The surface that this binder covers on the DUF669 domain-containing protein from Limosilactobacillus has two main parts. One is a patch of strands and loops where aromatic side chains lie among basic ones. The other is the C-terminal tail, which mixes hydrophobic and acidic residues. All structures and binding effects described here are predicted by computation, and none has been measured in the laboratory.

Target sequence: MNNQQPLFVTNHNNTFGSQVPDEAGIYNVYVSPQSKAGNSKNGNPMASMDYIVLDGTQKGKHIFDRLVWSNNSQENHDLSIKRFNTPLIAAGYQDNEPVYSIPNFVQKMAKQKLAVETEWQKSDYNGNTYLVVTRYRMLQADGSQPNGQKRPQNNSNQANHGFNTANQANNKQPFNNNNGAPIDIDNDQLPF

Starting binder, a 93-residue minibinder: MRRRRRGYPYNIEDPEDAELLGEIFKQLFPEVDAVLPILEEDEDGRPFLFLVLFDENGIYFLLDLYAIGPNLFEAIQVDDDGNPQDTQRYRIR

Predicted structure:
């Protein structure tokens, strides 16, 4: 008889760490109720989607997408229809389902299950690489399929510049340090 | 969504306050036009608000927002792996 019972067994899904998957791939997800409609600063209606992985080694992690409705031309209007129709059809909605607004789109998507195809995309702002949705698909019967493409190494953070130095030509940091002091935000003067 | 009075004690674990904090941080960055605030817990069991900030092209950056005192917050810019890259403190009055 084995008289050594393990205290635990290793489990990839039972770790602290990143809130998002560490590989690209096709993931089965459900739409988090935290997904919400809003408007861009330019007044364009949009949905901010929070997708939660349903199964596999990345279960419980988040994948995000931002869908913007643009009405500034007929071409962009038609593209917006495709943009919002695609995830609804992937989620299993039938033809002729009316969608009355972007908040209604988010309501219809909430808790639905579908698959998202993802890839790594480098941010123009900070050079970091983020996992983004590139395609919507029907729920995959065989489960989520990470594809082995790990996050590309961000080689600008350590090898050349680890600090706010003058020789980093495109240092797009959100923070200005404020000499170590907190930045004050006047709650009474917020525009909302 | 409506603003709170001066001195309101924002609580990151309250869903309404989390939404308001998200909107506050959206307003701080001119390029940002959308935010998802997600309540999370770090390795030490300490709660933080994970802010996903979007611009017109996608994810702009990610912040881990910690309460470190009365209406005093530490915002930590993180990469996609959760590694800290920079930090800034904010006081909401």
């Amino acid at each position: 008889m084995n008289n050594q019972q393990p205290l635990f067994v290793t489990n990839h899904n039972n770790t602290f760490g990143s809130q998002v998957p560490d590989e690209a791939g096709i993931y089965n997800v459900y739409v988090s109720p935290q997904s919400k409609a809003g408007n861009s600063k330019n007044g364009n209606p949009m949905a901010s989607m929070d997708y939660i992985v349903l199964d596999g080694t990345q279960k419980g992690k988040h994948i995000f997408d931002r869908l913007v409705w643009s009405n500034n031309s007929q071409e962009n209007h038609d593209l917006s229809i495709k943009r919002f129709n695609t995830p609804l059809i992937a989620a299993g909605y039938q033809d002729n389902e009316p969608v009355y607004s972007i908040p209604n789109f988010v309501q219809k998507m909430a808790k639905q299950k579908l698959a998202v195809e993802t890839e790594w995309q480098k941010s123009d702002y900070n050079g970091n690489t983020y996992l983004v949705v590139t395609r919507y698909r029907m729920l995959q019967a065989d489960g989520s399929q990470p594809n082995g493409q790990k996050r590309p190494q961000n080689n600008s953070n350590q090898a050349n510049h680890g600090f706010n130095t003058a020789n980093q030509a495109n240092n797009k940091q959100p923070f200005n340090n404020n000499n170590g002091a907190p930045i004050d935000i006047d709650n009474d003067q917020l525009p909302f | 969504m409506r603003r709170r009075r001066r001195g309101y004690p924002y609580n990151i674990e309250d869903p309404e306050d989390a939404e308001l904090l998200g909107e506050i941080f959206k307003q701080l960055f001119p390029e940002v036009d959308a935010v998802l605030p997600i309540l999370e817990e770090d390795e030490d069991g300490r709660p933080f608000l994970f802010l996903v900030l979007f611009d017109e092209n996608g994810i702009y950056f990610l912040l881990d927002l910690y309460a470190i005192g009365p209406n005093l917050f530490e915002a930590i810019q993180v990469d996609d792996d959760g590694n800290p890259q920079d930090t800034q403190r904010y006081r909401i009055r």

At the start, the binder's first three strands lie against target F64, R66 and Y130, and its fifth strand pairs with the tail along target I183 to N187. Each variant is made from the best design so far and compared with it.

The first variant, R91P/R93F, ranks far worse. Both binder positions lie in the fifth strand, where R91 pairs its backbone with target I183 and I185, and R93 with I185 and N187. Afterwards P91 bonds only to I183, F93 pairs with I183 and I185, and the salt bridge from position 93 to target D184 is gone. The tail appears to slip out of register. Proline's missing amide hydrogen could explain this, though the edits are not tested separately.

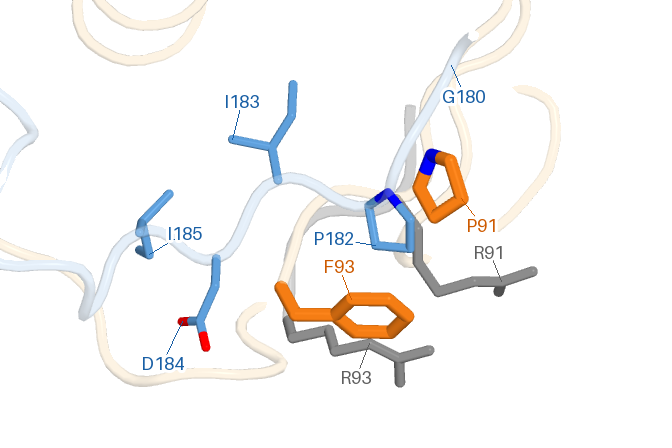
R91P/R93F beside target P182 to I185, with old side chains in gray, new ones in orange and target residues in blue. Only one of the repeated predictions is pictured each time, with dashes for its possible hydrogen bonds; some don't hold up in repeat predictions, and the text doesn't count them.

D80F/R89E is predicted to destabilize the complex severely. In the starting binder, loop residue D80 forms a salt bridge with target R151 and rests against V20 and Y130, while R89, in the fifth strand, lies on target P182. The variant cannot be placed reliably on the target, so its contacts cannot show which edit is responsible.

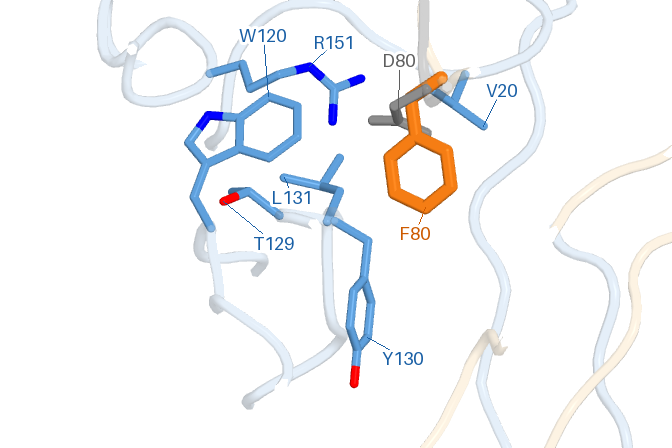
D80F with target V20, W120, Y130 and R151.

With V52M, the modelled interface deteriorates sharply. This position in the binder's second strand touches target F64 before and after the edit. However, binder L36 loses its own contact with F64, and binder V35 loses a backbone hydrogen bond to target K36. The longer methionine probably disturbs the first strand, where the compact valine leaves it room.

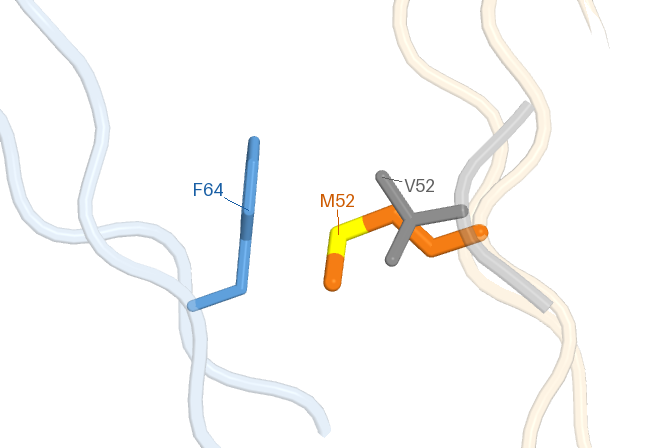
V52M next to target F64.

L62F/D80Q ranks better and becomes the best design so far. In the binder's third strand, L62 touches only target Y130, whereas F62 also reaches V20 and F64, plausibly filling the hydrophobic space more completely. Binder Q80 gives up the salt bridge to target R151 but still lies against it and adds contact with W120, while neighboring binder D79 takes over the charge pairing. Either edit or both may supply the gain, and both are carried forward.

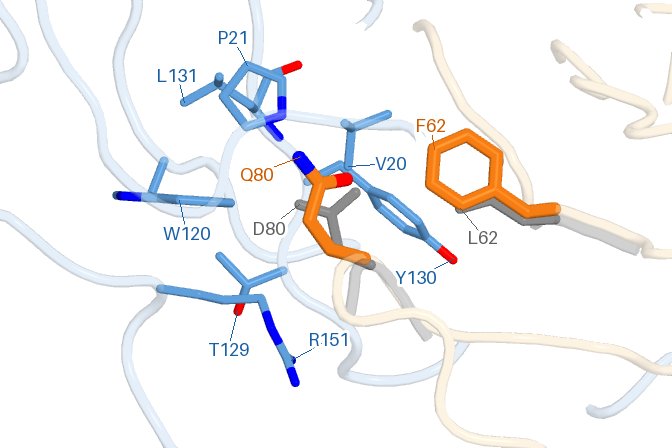
L62F/D80Q among target V20, W120, Y130 and R151.

The modelled interaction gets weaker with D55Y/Q80S. Binder position 55, in the second strand, keeps its backbone bond to target R66, and the tyrosine adds contact with target Y125. The short serine at 80 loses target V20, W120 and Y130, and binder F62 also leaves Y130. Thinner packing is a plausible cause, although D55Y may contribute.

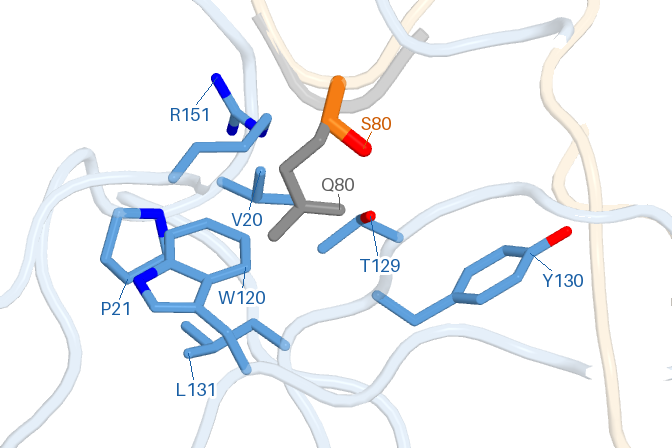
Q80S with target V20, W120, Y130 and R151.

Q80F/R89E ranks much worse. Binder F80 exchanges target V20 and W120 for N128 and T129, while E89 keeps the arginine's contacts with target P182 and I183. Elsewhere, binder R6 loses its salt bridge to target D186. The ring may fit its site poorly, and the glutamate may be unwelcome near an acidic tail, but this pair cannot separate the two effects.

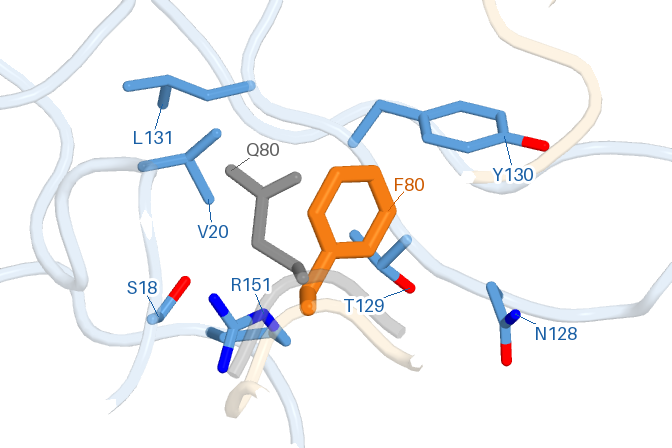
Q80F near target V20, N128, T129, Y130 and R151.

I59K leaves the ranking essentially unchanged and is not kept. In the binder's third strand, I59 lies against target F64 and Y130. Lysine retains Y130, loses F64 and forms a salt bridge with target D124. The new charge pair seems roughly to offset the lost hydrophobic contact.

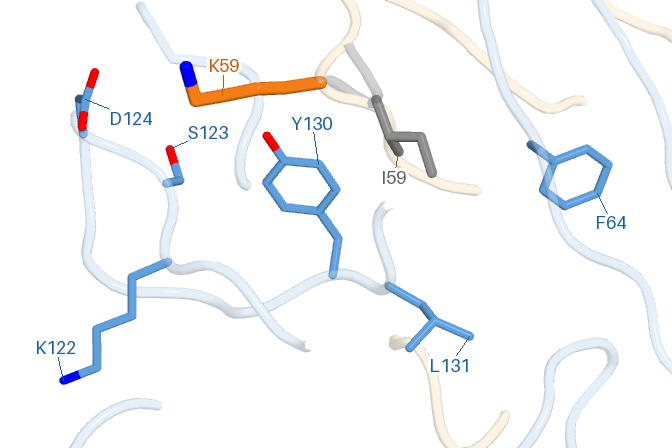
I59K with target F64, D124 and Y130.

For R5S/D33R, the prediction is a strongly destabilized complex. Binder position 5, in the N-terminal loop, keeps its backbone bond to target N187. In the first strand, however, binder D33 normally touches target S40 and K41 and forms a salt bridge with R66. Arginine loses that bridge and puts a positive charge close to K41. Repulsion is the likelier explanation, though D33R is not tested alone.

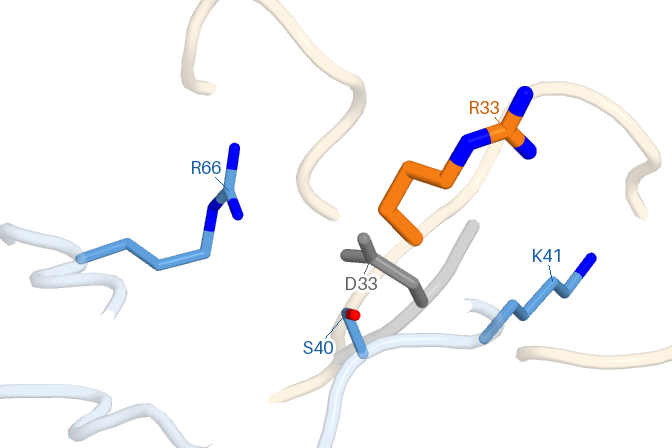
D33R facing target S40, K41 and R66.

The modelled interface deteriorates with E19Y/L72W. Binder E19, in the helix, forms a salt bridge with target K36, which the uncharged tyrosine only grazes. In the fourth strand, binder W72 rests on target P182 as leucine does, so its extra bulk finds no new partner. The lost charge pair may account for the result, but a cost from the tryptophan cannot be excluded.

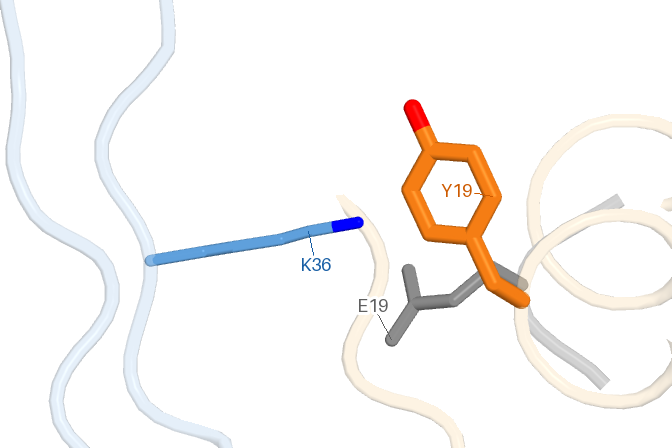
E19Y beside target K36.

Q80F on its own ranks worse. The binder's phenylalanine stays against target Y130 and R151 and adds T129, but loses V20 and W120. Binder F62 also leaves Y130, and the bridge from binder D79 to R151 disappears. A rigid ring apparently fits here less well than a flexible, polar glutamine. The drop is smaller than with Q80F/R89E, suggesting that R89E carries a cost of its own.

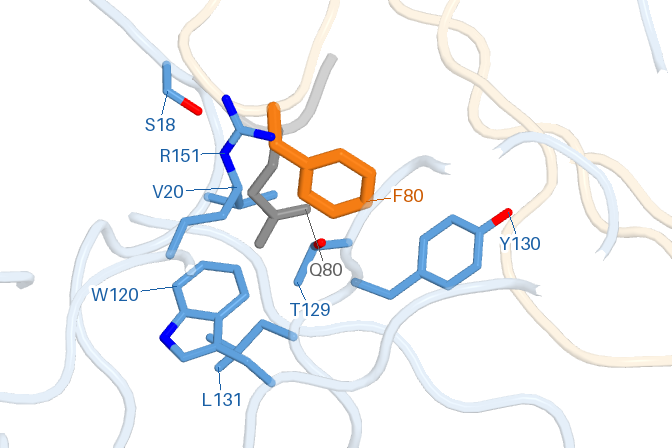
Q80F among target V20, W120, T129, Y130 and R151.

D33Y/Q77L makes the modelled interaction much weaker. Binder Y33 still touches target S40 and K41 but cannot form the salt bridge with R66. In the fourth strand, binder L77 keeps the glutamine's contact with target P174 and adds F175. Together with the D33R pair, this suggests that the basic patch prefers an acid, though again a second edit is present.

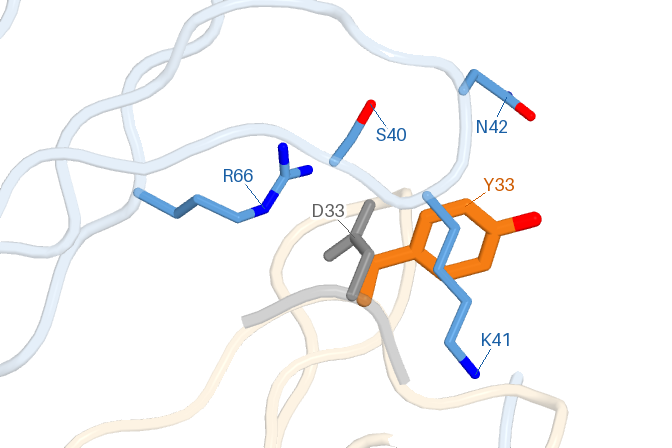
D33Y with target S40, K41 and R66.

R5D ranks about the same, so the arginine stays. Binder R5 bonds to target N187 through its backbone, whereas the aspartate makes no lasting contact with the target. Binder R93 gains a backbone bond to N187, which may compensate. This loop position seems to depend little on its side chain's charge.

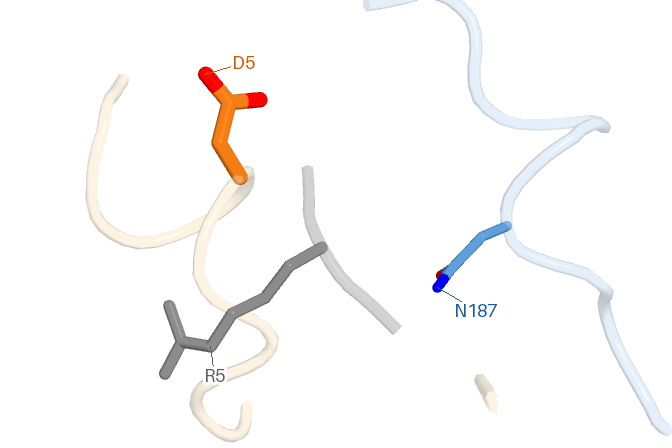
R5D near target N187.

With R93H, the modelled interface neither improves nor deteriorates appreciably, and the edit is not kept. At the binder's C-terminus, histidine replaces the salt bridge to target D184 with a hydrogen bond, touches D186 and preserves the backbone pairing with I185. A polar side chain that maintains the strand register appears to be sufficient.

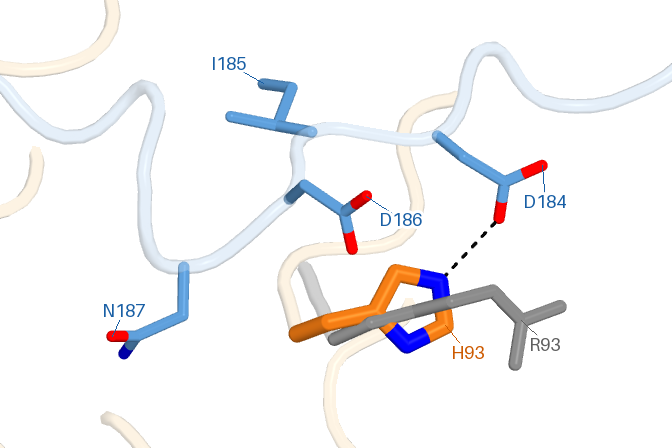
R93H alongside target D184 to N187.

D33Y/Q80R ranks far worse. It removes the binder acid that pairs with target R66 and puts a positive charge at a loop position that normally lies against target R151. Both changes could be electrostatically unfavorable, but no dependable bound structure emerges to test that reading.

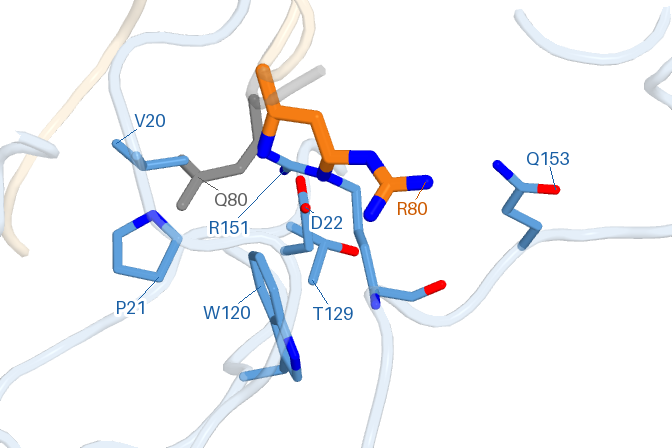
Q80R with target V20, D22, W120 and R151.

G58N is predicted to stabilize the complex and is carried forward into a new best design so far. Binder G58, in the third strand, has no persistent contact with the target. Asparagine lies against target R66 and hydrogen bonds to both its backbone and its side chain, while binder D33 keeps its salt bridge and also packs against R66. The small amide, able to donate and accept hydrogen bonds, seems to use polar partners that glycine cannot reach.

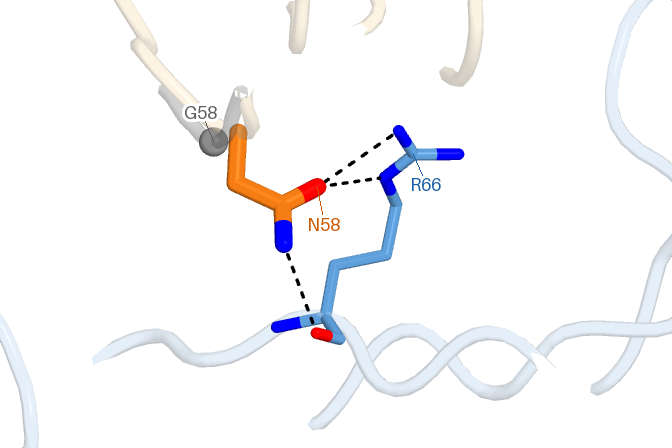
G58N next to target R66.

The modelled interaction gets weaker with D64Q/Q80F. Binder position 64, in the third strand, makes no steady contact with the target as either residue. Binder F80 adds target T129 but loses the backbone bonds that Q80 makes to target S18 and R151. This agrees with the earlier signs of a poorly fitting ring, although D64Q could act indirectly.

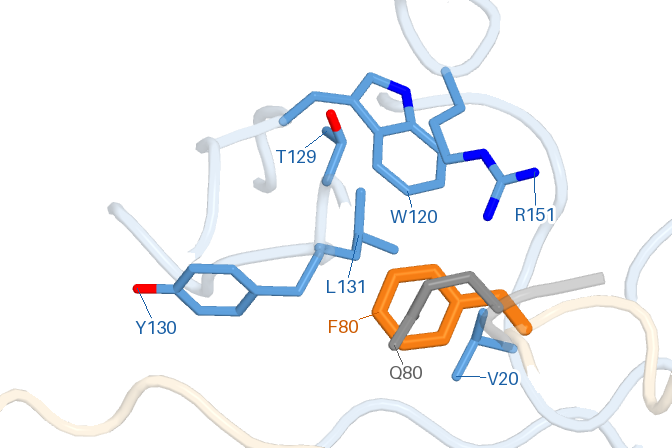
Q80F with target T129, Y130 and R151.

A34S/R89E ranks worse. In the binder's first strand, A34 touches target M46 and R66; serine keeps M46 and hydrogen bonds to R66. Binder E89 retains its contacts with target P182 and I183, but binder R3 and R5 lose their hold on the tail. The contacts at the edited positions do not explain the decline, though a penalty for added negative charge would fit the other R89E variants.

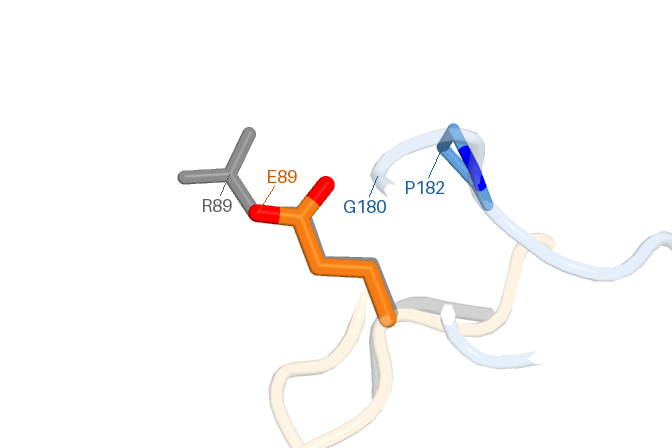
R89E near target G180 and P182.

Q80F alone, now in the design containing N58, causes a large deterioration of the modelled interface. Binder F80 keeps target S18 and Y130 and gains N128, but loses both its packing and its backbone bond with R151. Binder V35 also loses its bond to target K36. The details differ between backgrounds, but phenylalanine consistently appears to unsettle the contacts around this loop.

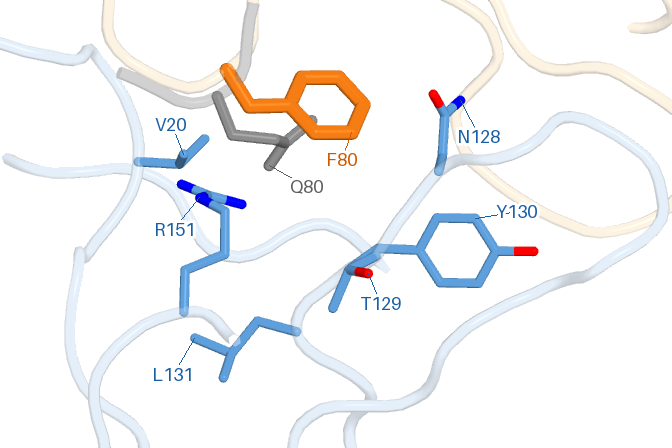
Q80F among target N128, Y130 and R151.

The best design overall carries G58N/L62F/D80Q. It ranks better than the starting binder, and its interface is predicted with confidence.

Final sequence: MRRRRRGYPYNIEDPEDAELLGEIFKQLFPEVDAVLPILEEDEDGRPFLFLVLFDENNIYFFLDLYAIGPNLFEAIQVDQDGNPQDTQRYRIR

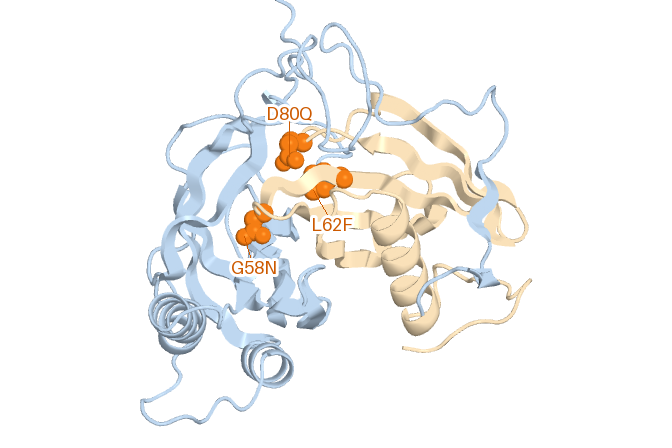
The whole final complex, with the target in pale blue, the binder in pale orange and the side chains that differ from the start as orange spheres.

On this target, the predictions favor closely fitted hydrophobic side chains around F64 and V20. Binder L36, I38, F50, V52, F54 and F62 cover this patch, with valine preferred to methionine at 52. The phenylalanine at 62 is supported only in combination with Q80. At binder position 80, beside target Y130 and R151, the favored design has glutamine. Phenylalanine ranks worse there even alone, and serine and arginine appear only in unfavorable pairs.

The target's basic residues are best matched, in these models, by acids and polar groups. The clearest single gain comes from a small amide at binder position 58, bonded to target R66. Binder D33 pairs with the same arginine and binder E19 with target K36, and both are worth keeping, although the evidence comes from paired edits.

Along the tail, the predictions favor an intact binder strand from 89 to 93, paired with target I183 to N187, with binder I24, L28 and Y90 covering target I185. Proline at 91 and glutamate at 89 are best avoided, with the caution that neither is tested alone. Binder positions 5, 59 and 93 allow more freedom, accepting aspartate, lysine and histidine respectively with little predicted change.